Reviewing an antibody Fv against the RGS9 DEP domain

The binder covered a largely helical surface on the DEP domain of rat Regulator of G-protein signaling 9. That surface combined a hydrophobic patch of leucine, isoleucine and aromatic side chains with a stretch bearing an arginine and two tryptophans.

Target sequence: PETGVRMQNQRVLVTSVPHAMTGGDVLQWIIQRLWISNLEAQNLGNFIVKYGYIYPLQDPKNLVLKPDSSLYRFQT

Starting design: VH: EVQLVQSGAEVKKPGASVKVSCKASGYTSTFDFMHWVRQAPGQGLEWIGYIFLYDDRTTYRRKFQGRVTMTADTSTSTVYMELSSLRSEDTAVYYCAREDFLSFTGAFDYWGQGTLVTVSS VL: DVQVTQSPSSLSASVGDRVTITCRSSQSLLGSNGNNYVSWYLHKPGKAPQLLIYEASNRASGVPDRFSGSGSGTDFTLTISSLQPEDFATYYCQQDLRSPPTFGQGTKVEIK

Folding the sequences together gives this model.
């Protein structure tokens, strides 16, 4: 599954990227939906990225969920 | 696309248990929640709980805690809800409903056809 | 638990009418990411409920464009712009921001 391109950084700052969320938003989704600790949510988030369920757009070599404004694309 | 097919209607006596199945076909994911929701005659929809298919964790509404068990068999794409110590007020149509965790919406996008469980003496 | 209250409980309308159903939550349903965690379902007797709207305003796949959702925070609206014979059903709003997910009591729409 091919996702993520190095050019997305500029287009993201313009307000709209289909099927993308920040790493912080993904982490908050996990916590909200599962009612688990930050640590547990971080671990699940890292698993989700590592196995390609969501894809880092700005640093595709680093397969972790960063809990910041870094962008991740999910597939539907 | 996704279909959820539930087991057939059941008639039970008070004090018995019932186990309802929900088989999924079509596109499914390790990260699906399977929710169970019931509707008693003349009533609205009442959430019972879910099983999260990634790690089989369950969460049950407090009123059902101790009486409900949800399990999954990933080899057959089937989840089960078992409700024990049945009473007449447990008479309802029971639905399974899917939430795709990775859609990030929280919506129940596919529902089973429902299973009528009647509890009568 | 977060309470979700629908209004009206029932209504009668003619084919072609504009129908509006409201949903009011006891707590804000606006998540930290800016999305409202409200869904609307259509339920006909003997059938599975059907998702119509998710995140307050997005139509689910295959749902006709006469169905629309709006609102934010605590007040939400489902609108059917031109009622069709197949729209006779009970409609439910649902919050899923906070556990447990909770449903409104339902709004029965009857065709005159």
């Amino acid at each position: 599954p091919e996702t993520g391109v190095r050019m997305q950084n500029q287009r993201v700052l313009v307000t709209s990227v289909p099927h993308a969320m920040t790493g912080g938003d993904v982490l908050q989704w996990i916590i909200q939906r599962l009612w688990i600790s930050n640590l547990e949510a971080q671990n699940l988030g890292n698993f989700i990225v590592k196995y390609g369920y969501i894809y880092p757009l700005q640093d595709p070599k680093n397969l972790v969920l960063k809990p910041d404004s870094s962008l991740y694309r999910f597939q539907t | 696309e996704v279909q959820l097919v539930q087991s057939g209607a059941e008639v039970k006596k008070p004090g018995a248990s019932v186990k309802v199945s929900c088989k999924a076909s079509g596109y499914t994911s390790t990260f699906d929640f399977m929710h169970w929701v019931r509707q008693a005659p003349g009533q609205g929809l009442e959430w019972i709980g879910y099983i999260f298919l990634y790690d089989d964790r369950t969460t049950y509404r407090r009123k059902f805690q101790g009486r409900v068990t949800m399990t999954a068999d990933t080899s057959t794409s089937t989840v089960y809800m078992e409700l024990s110590s049945l009473r007449s007020e447990d008479t309802a149509v029971y639905y399974c409903a899917r939430e795709d965790f990775l859609s990030f919406t929280g919506a129940f996008d596919y529902w089973g056809q429902g299973t009528l469980v009647t509890v009568s003496s | 638990d977060v309470q979700v209250t629908q209004s009206p409980s029932s209504l009668s309308a003619s084919v072609g009418d504009r129908v509006t159903i409201t949903c009011r939550s006891s707590q804000s349903l606006l998540g930290s990411n800016g999305n409202n965690y409200v869904s609307w379902y259509l339920h006909k007797p003997g059938k599975a409920p059907q998702l119509l709207i998710y995140e307050a305003s997005n139509r689910a796949s295959g749902v006709p464009d006469r169905f629309s959702g709006s609102g934010s925070g605590t007040d939400f609206t489902l609108t059917i712009s031109s009622l069709q014979p197949e729209d006779f059903a009970t409609y439910y709003c649902q919050q899923d921001l906070r556990s447990p997910p909770t449903f409104g009591q339902g709004t029965k729409v009857e065709i005159k």

Every structure described here, and every gain, loss or tie, was a computational estimate rather than a measurement. HC and LC mark the binder's heavy and light chains, each numbered sequentially. Each candidate was made from, and compared with, the current lead, which at first was the starting design.

With LC aspartate 96 to threonine and LC serine 99 to alanine, affinity was predicted to stay put. LC Asp96 had only grazed target Gln32 and Arg33, whereas threonine made a backbone hydrogen bond to Arg33. Alanine rested against target Trp35 as serine had, suggesting that the hydroxyl was dispensable. Neither swap was kept.

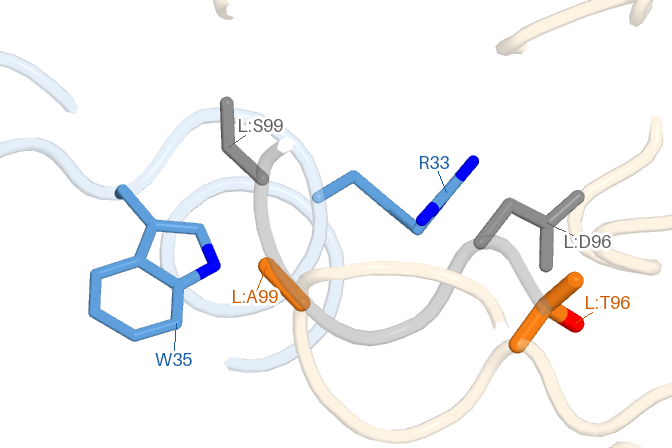
LC aspartate 96 to threonine and LC serine 99 to alanine beside target Arg33 and Trp35, with old side chains gray, new ones orange and target residues blue. Only one of the repeated predictions is pictured each time, with dashes for its possible hydrogen bonds; a bond that most other predictions lack is treated as absent in the text.

Predicted affinity after HC phenylalanine 33 to glutamine and HC leucine 102 to proline was reduced. Glutamine gave up the ring's packing against target Leu34. Proline still met target Ile48 and Tyr53, but neighboring HC Phe101 lost its backbone hydrogen bond to target Trp29 and its contact with Arg33. Proline's rigid backbone may have distorted the loop, and the candidate was dropped.

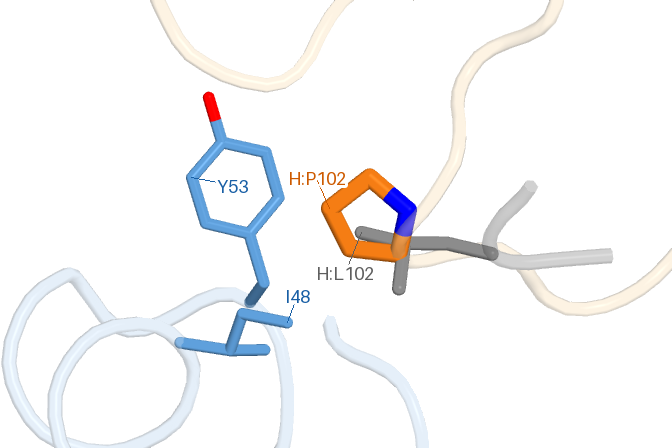
HC leucine 102 to proline, with target Ile48 and Tyr53.

When HC phenylalanine 31 to methionine, HC arginine 57 to phenylalanine and HC leucine 102 to valine were introduced, modelled binding was greatly weakened. HC Phe31 and Leu102 had both covered target Ile48 and Tyr53, while HC Arg57 had skimmed Leu34 and Ile36. Thinning that hydrophobic cover may have hurt, but the new complex was too uncertain for its contacts to be read.

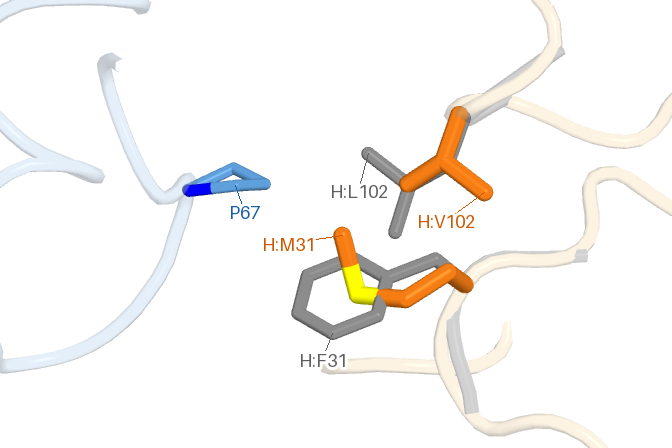
HC phenylalanine 31 to methionine and HC leucine 102 to valine, with target Pro67 and the old binder overlaid on the new pose.

The candidate with HC phenylalanine 31 to asparagine, LC leucine 97 to valine and LC serine 99 to arginine seemed, in the model, to bind less strongly than the current lead. Asparagine largely abandoned target Phe47, Ile48 and Tyr53, and the shorter valine drew back from Gln32. The new arginine hydrogen-bonded to the backbone of target Arg33 but brought two positive charges close together. Lost packing and repulsion were both plausible causes.

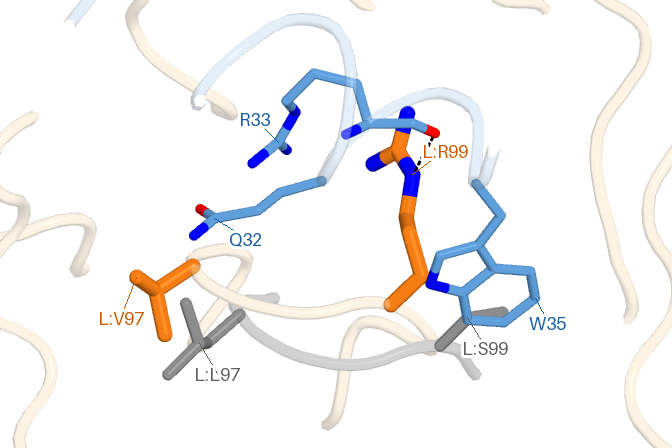
LC serine 99 to arginine and LC leucine 97 to valine, with target Gln32, Arg33 and Trp35.

Once HC glutamate 99 to tyrosine, HC phenylalanine 101 to alanine and HC glycine 106 to phenylalanine were made, binding was expected to be far poorer. The swaps removed a salt bridge to target Arg33, deleted a ring lying against Trp29, Ile30, Arg33 and Leu34, and added bulk beside Trp29 and Arg33. No reliable placement of the binder emerged, and the damage could not be assigned to one swap.

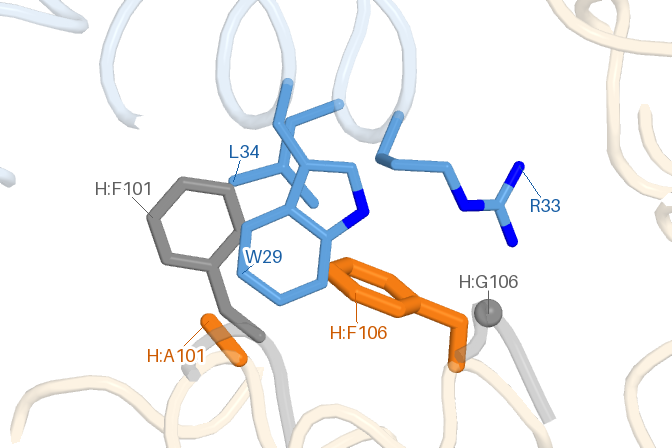
HC phenylalanine 101 to alanine and HC glycine 106 to phenylalanine, with target Trp29, Arg33 and Leu34 and the old binder overlaid on the new pose.

With HC phenylalanine 33 to leucine, LC glycine 31 to arginine and LC serine 32 to threonine, affinity was predicted to increase slightly. Arginine hydrogen-bonded to target Gln32, where glycine had made no lasting contact, and threonine brushed Asp25 instead of Gln28. Leucine loosened the contact with target Leu34, but HC Tyr50 now packed there, perhaps compensating. All three swaps passed into the current lead.

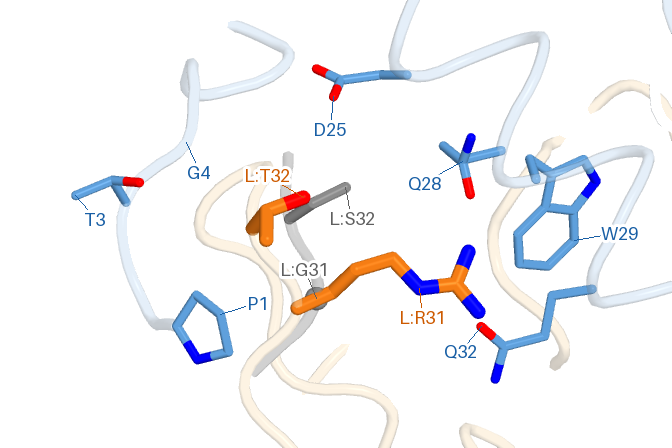
LC glycine 31 to arginine and LC serine 32 to threonine, with target Asp25, Gln28, Trp29 and Gln32 and the old binder overlaid on the new pose.

Computed affinity after HC phenylalanine 52 to asparagine and LC arginine 31 to serine was sharply reduced. The old side chains had covered target Leu34 and bonded to Gln32, respectively, and the new complex could not be modelled with confidence. Since the starting design had managed with glycine at LC 31, losing the hydrophobic ring was the likelier cause.

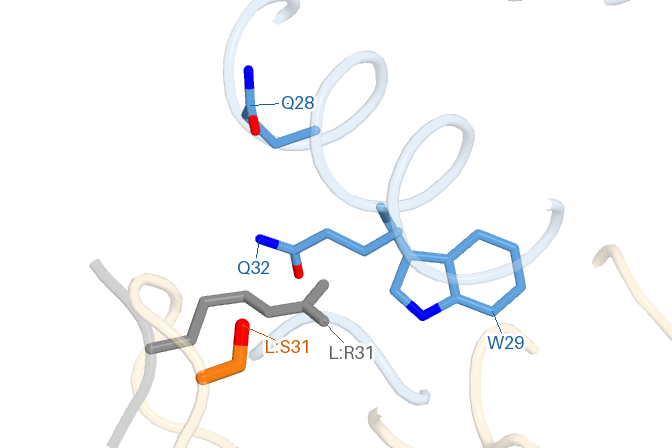
LC arginine 31 to serine, with target Gln28, Trp29 and Gln32.

When HC phenylalanine 52 to tryptophan, HC glutamate 99 to leucine and LC aspartate 96 to glutamate were introduced, predicted binding was weakened. Tryptophan reached target Leu44 as well as Leu34, and LC Glu96 gained a backbone hydrogen bond to Arg33. Leucine lay against target Trp29 and Arg33 but could not preserve the salt bridge. That lost charge pairing may have mattered, although the binder also shifted on the target.

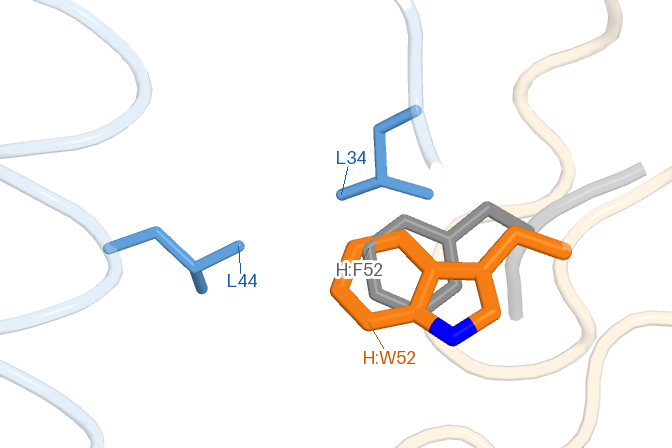
HC phenylalanine 52 to tryptophan, with target Leu34 and Leu44.

The candidate with HC serine 103 to isoleucine and LC threonine 32 to tyrosine appeared, by prediction, to bind about as strongly as the current lead. Both old residues had hardly met the target. Isoleucine now reached target Gln75 and Thr76, while tyrosine spread over Met21, Asp25, Gln28 and Trp29 and hydrogen-bonded to Gln32. LC Arg31 and HC Tyr50 lost hydrogen bonds, possibly offsetting these gains, and the swaps were set aside.

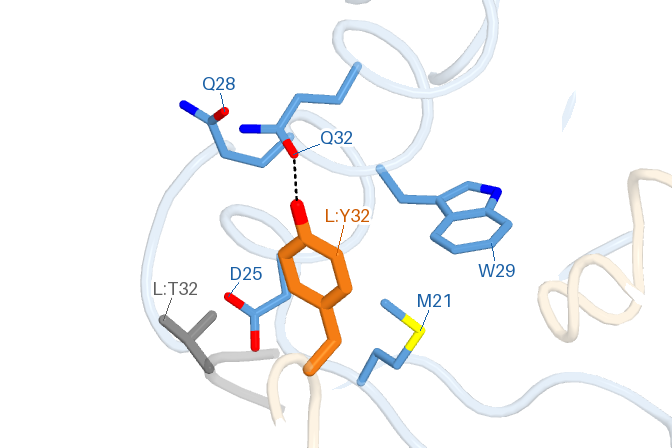
LC threonine 32 to tyrosine, with target Met21, Asp25, Gln28, Trp29 and Gln32 and the old binder overlaid on the new pose.

With LC arginine 31 to glutamine and LC threonine 32 to tyrosine in place, binding was expected to be comparable. Glutamine preserved the hydrogen bond to target Gln32, which evidently needed no positive charge. Tyrosine added packing against target Asp25 and Gln28, but HC Tyr50 let go of Arg33 and Leu34. The current lead stood.

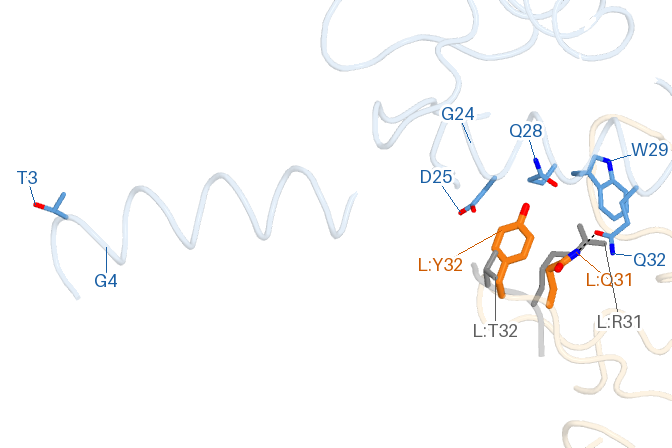
LC threonine 32 to tyrosine and LC arginine 31 to glutamine, with target Asp25, Gln28, Trp29 and Gln32.

Predicted affinity after HC serine 103 to phenylalanine and LC arginine 31 to methionine was reduced. Phenylalanine reached target Thr76, and methionine traded the Gln32 hydrogen bond for packing against Asp25, Gln28 and Trp29. That bond had been lost before without a net penalty. HC Phe104 also lost target Val26, so a bulky neighbor may have disturbed it.

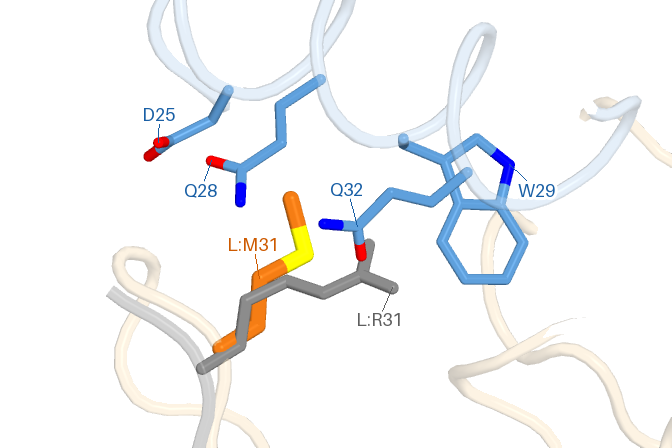
LC arginine 31 to methionine, with target Asp25, Gln28, Trp29 and Gln32.

When HC leucine 102 to methionine and LC asparagine 33 to leucine were introduced, modelled binding was left essentially unchanged. Methionine, similarly hydrophobic, retained target Ile48 and Tyr53. LC Leu33 replaced glancing contacts with packing against target Val14, Ala20, Met21, Thr22 and Leu71, while hydrogen bonds to Gln32 and Arg33 disappeared elsewhere. The added contacts brought no net benefit, and neither swap was retained.

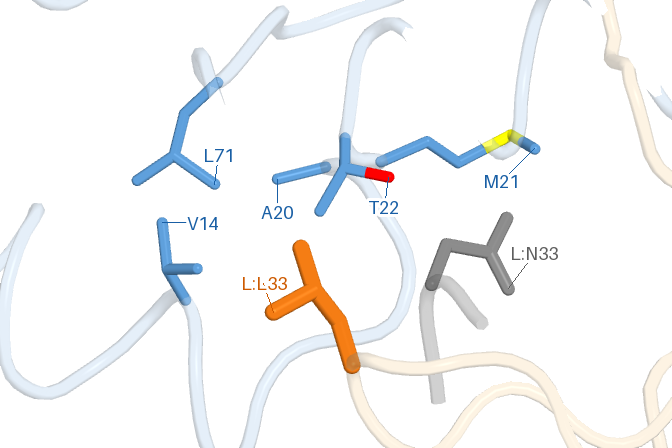
LC asparagine 33 to leucine, with target Val14, Ala20, Met21, Thr22 and Leu71 and the old binder overlaid on the new pose.

The candidate with HC phenylalanine 101 to leucine and LC serine 99 to methionine seemed, in the model, to bind more strongly than the current lead. Leucine gave up the ring's packing against target Trp29, Ile30 and Leu34, but kept Arg33 and restored the starting design's backbone hydrogen bond to Trp29. Methionine touched target Arg33 as well as Trp35. A better-seated loop or the added nonpolar contact could have helped, despite LC Arg31 losing its bond to Gln32. Both swaps were carried forward.

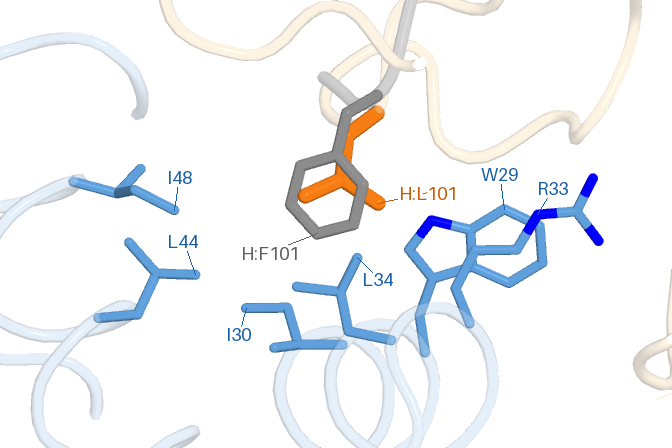
HC phenylalanine 101 to leucine, with target Trp29, Ile30, Arg33 and Leu34.

Once LC methionine 99 to alanine and LC proline 100 to leucine were made, binding was expected to be slightly better. Alanine kept target Arg33 but released Trp35, which leucine now covered more fully than proline had. LC Asp96 gained a salt bridge to target Arg33, and LC Arg98 a backbone hydrogen bond to Trp35. Removing proline may have let the loop adjust. This candidate became the current lead.

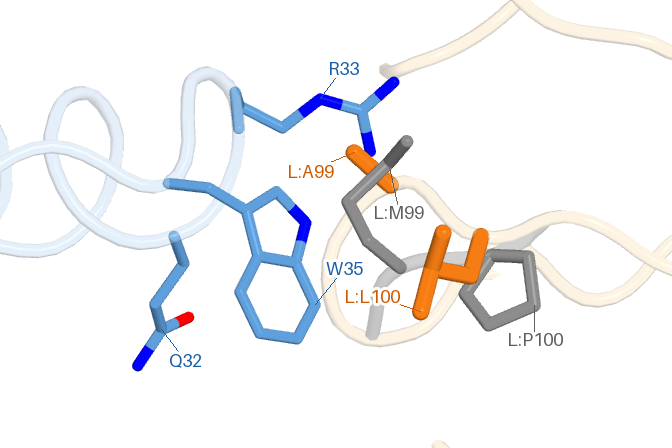
LC methionine 99 to alanine and LC proline 100 to leucine, with target Gln32, Arg33 and Trp35.

With LC asparagine 33 to serine and LC arginine 98 to glutamine, affinity was predicted to hold steady. LC 33 made no lasting contact in either form. Glutamine leaned against target Trp35 and kept the backbone hydrogen bond to it, suggesting that arginine's charge was unnecessary there. The swaps were not adopted.

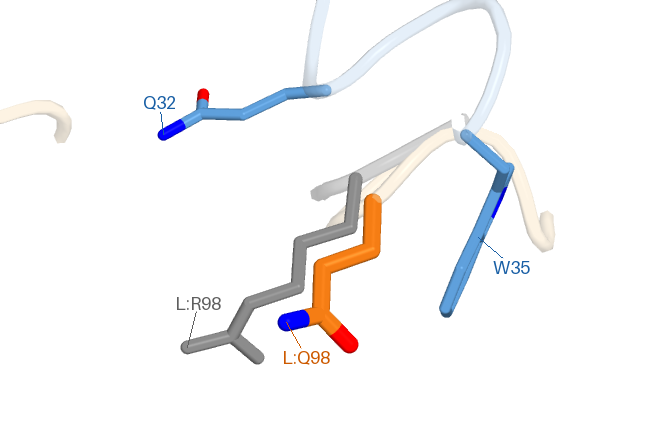
LC arginine 98 to glutamine, with target Gln32 and Trp35.

Computed affinity after HC tyrosine 54 to methionine and LC arginine 98 to serine was about the same. Methionine covered target Leu44 and Phe47 as tyrosine had, so nonpolar reach seemed to matter more than aromaticity. Serine lost the backbone hydrogen bond to target Trp35 without evident cost. The current lead remained.

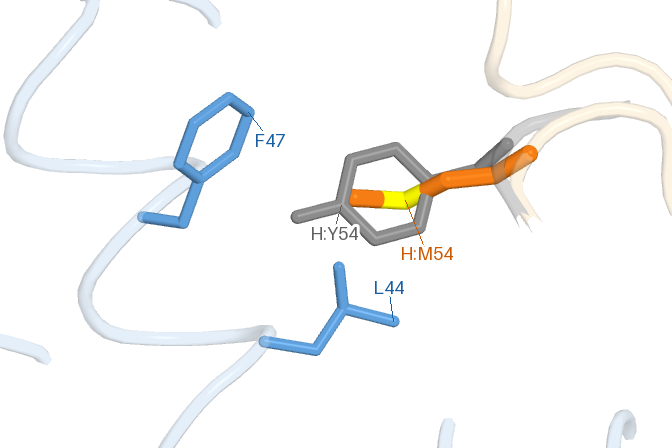
HC tyrosine 54 to methionine, with target Leu44 and Phe47.

When LC asparagine 33 to serine, LC asparagine 35 to lysine and LC valine 38 to leucine were introduced, predicted binding hardly moved. None of the old residues had steadily engaged the target, and of the new ones only serine grazed it, at Asp25. LC Tyr37 gained a hydrogen bond to target Gln32, but these peripheral swaps were not kept.

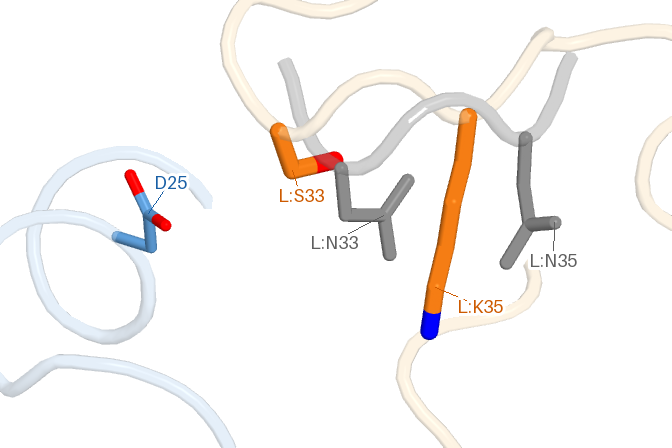
LC asparagine 33 to serine and LC asparagine 35 to lysine, with target Asp25.

The candidate with HC tyrosine 54 to valine and LC leucine 30 to glutamine appeared, by prediction, to bind less strongly than the current lead. Valine lost target Leu44 and Phe47, probably because it lacked the reach of tyrosine or methionine. LC 30 stayed off the interface, yet LC Asp96 and Arg98 lost their salt bridge and hydrogen bond, respectively, so an indirect effect of glutamine was also possible.

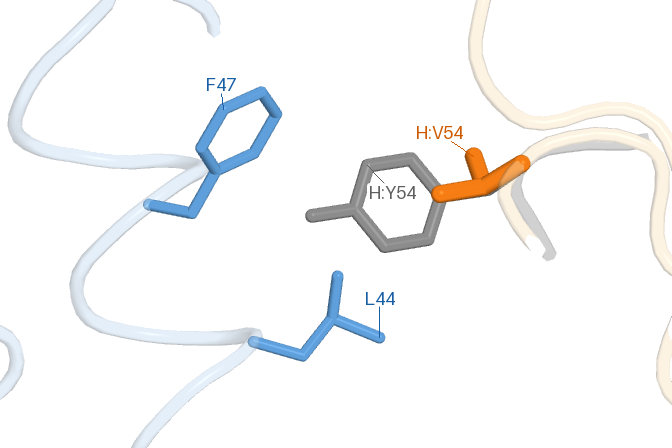
HC tyrosine 54 to valine, with target Leu44 and Phe47.

The best design overall carried HC Leu33 and Leu101 with LC Arg31, Thr32, Ala99 and Leu100. It was predicted to bind far better than the start, with a confidently modelled interface.

Final design: VH: EVQLVQSGAEVKKPGASVKVSCKASGYTSTFDLMHWVRQAPGQGLEWIGYIFLYDDRTTYRRKFQGRVTMTADTSTSTVYMELSSLRSEDTAVYYCAREDLLSFTGAFDYWGQGTLVTVSS VL: DVQVTQSPSSLSASVGDRVTITCRSSQSLLRTNGNNYVSWYLHKPGKAPQLLIYEASNRASGVPDRFSGSGSGTDFTLTISSLQPEDFATYYCQQDLRALPTFGQGTKVEIK

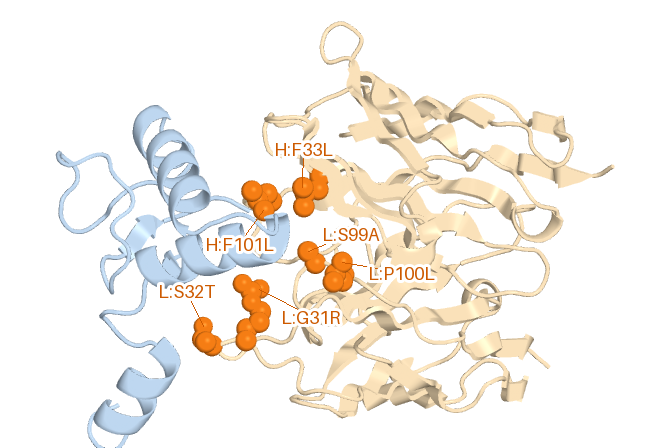
The final complex, with the target pale blue, the binder pale orange and side chains that differ from the start as orange spheres.

The predictions favored substantial hydrophobic side chains over target Leu34, Leu44, Phe47, Ile48 and Tyr53. These were phenylalanine at HC 31 and 52, tyrosine or methionine at HC 54, and leucine or methionine at HC 102. HC Phe104, never swapped, covered target Met21, Val26, Trp29, Ile54 and Phe74, and HC Arg57 paired with target Glu40. Around target Arg33, the models favored acidic partners at HC 99 and LC 96, with leucine at HC 101 bonding through its backbone to target Trp29. Alanine at LC 99 and leucine at LC 100 together suited target Arg33 and Trp35.

The predictions disfavored small polar residues over the hydrophobic patch, a short side chain at HC 54, proline at HC 102, loss of the HC 99 acid, and a positive charge at LC 99 beside target Arg33. Extra packing from LC 32 or 33 brought no net predicted gain. Because every candidate combined swaps, these preferences for individual positions remained inferences.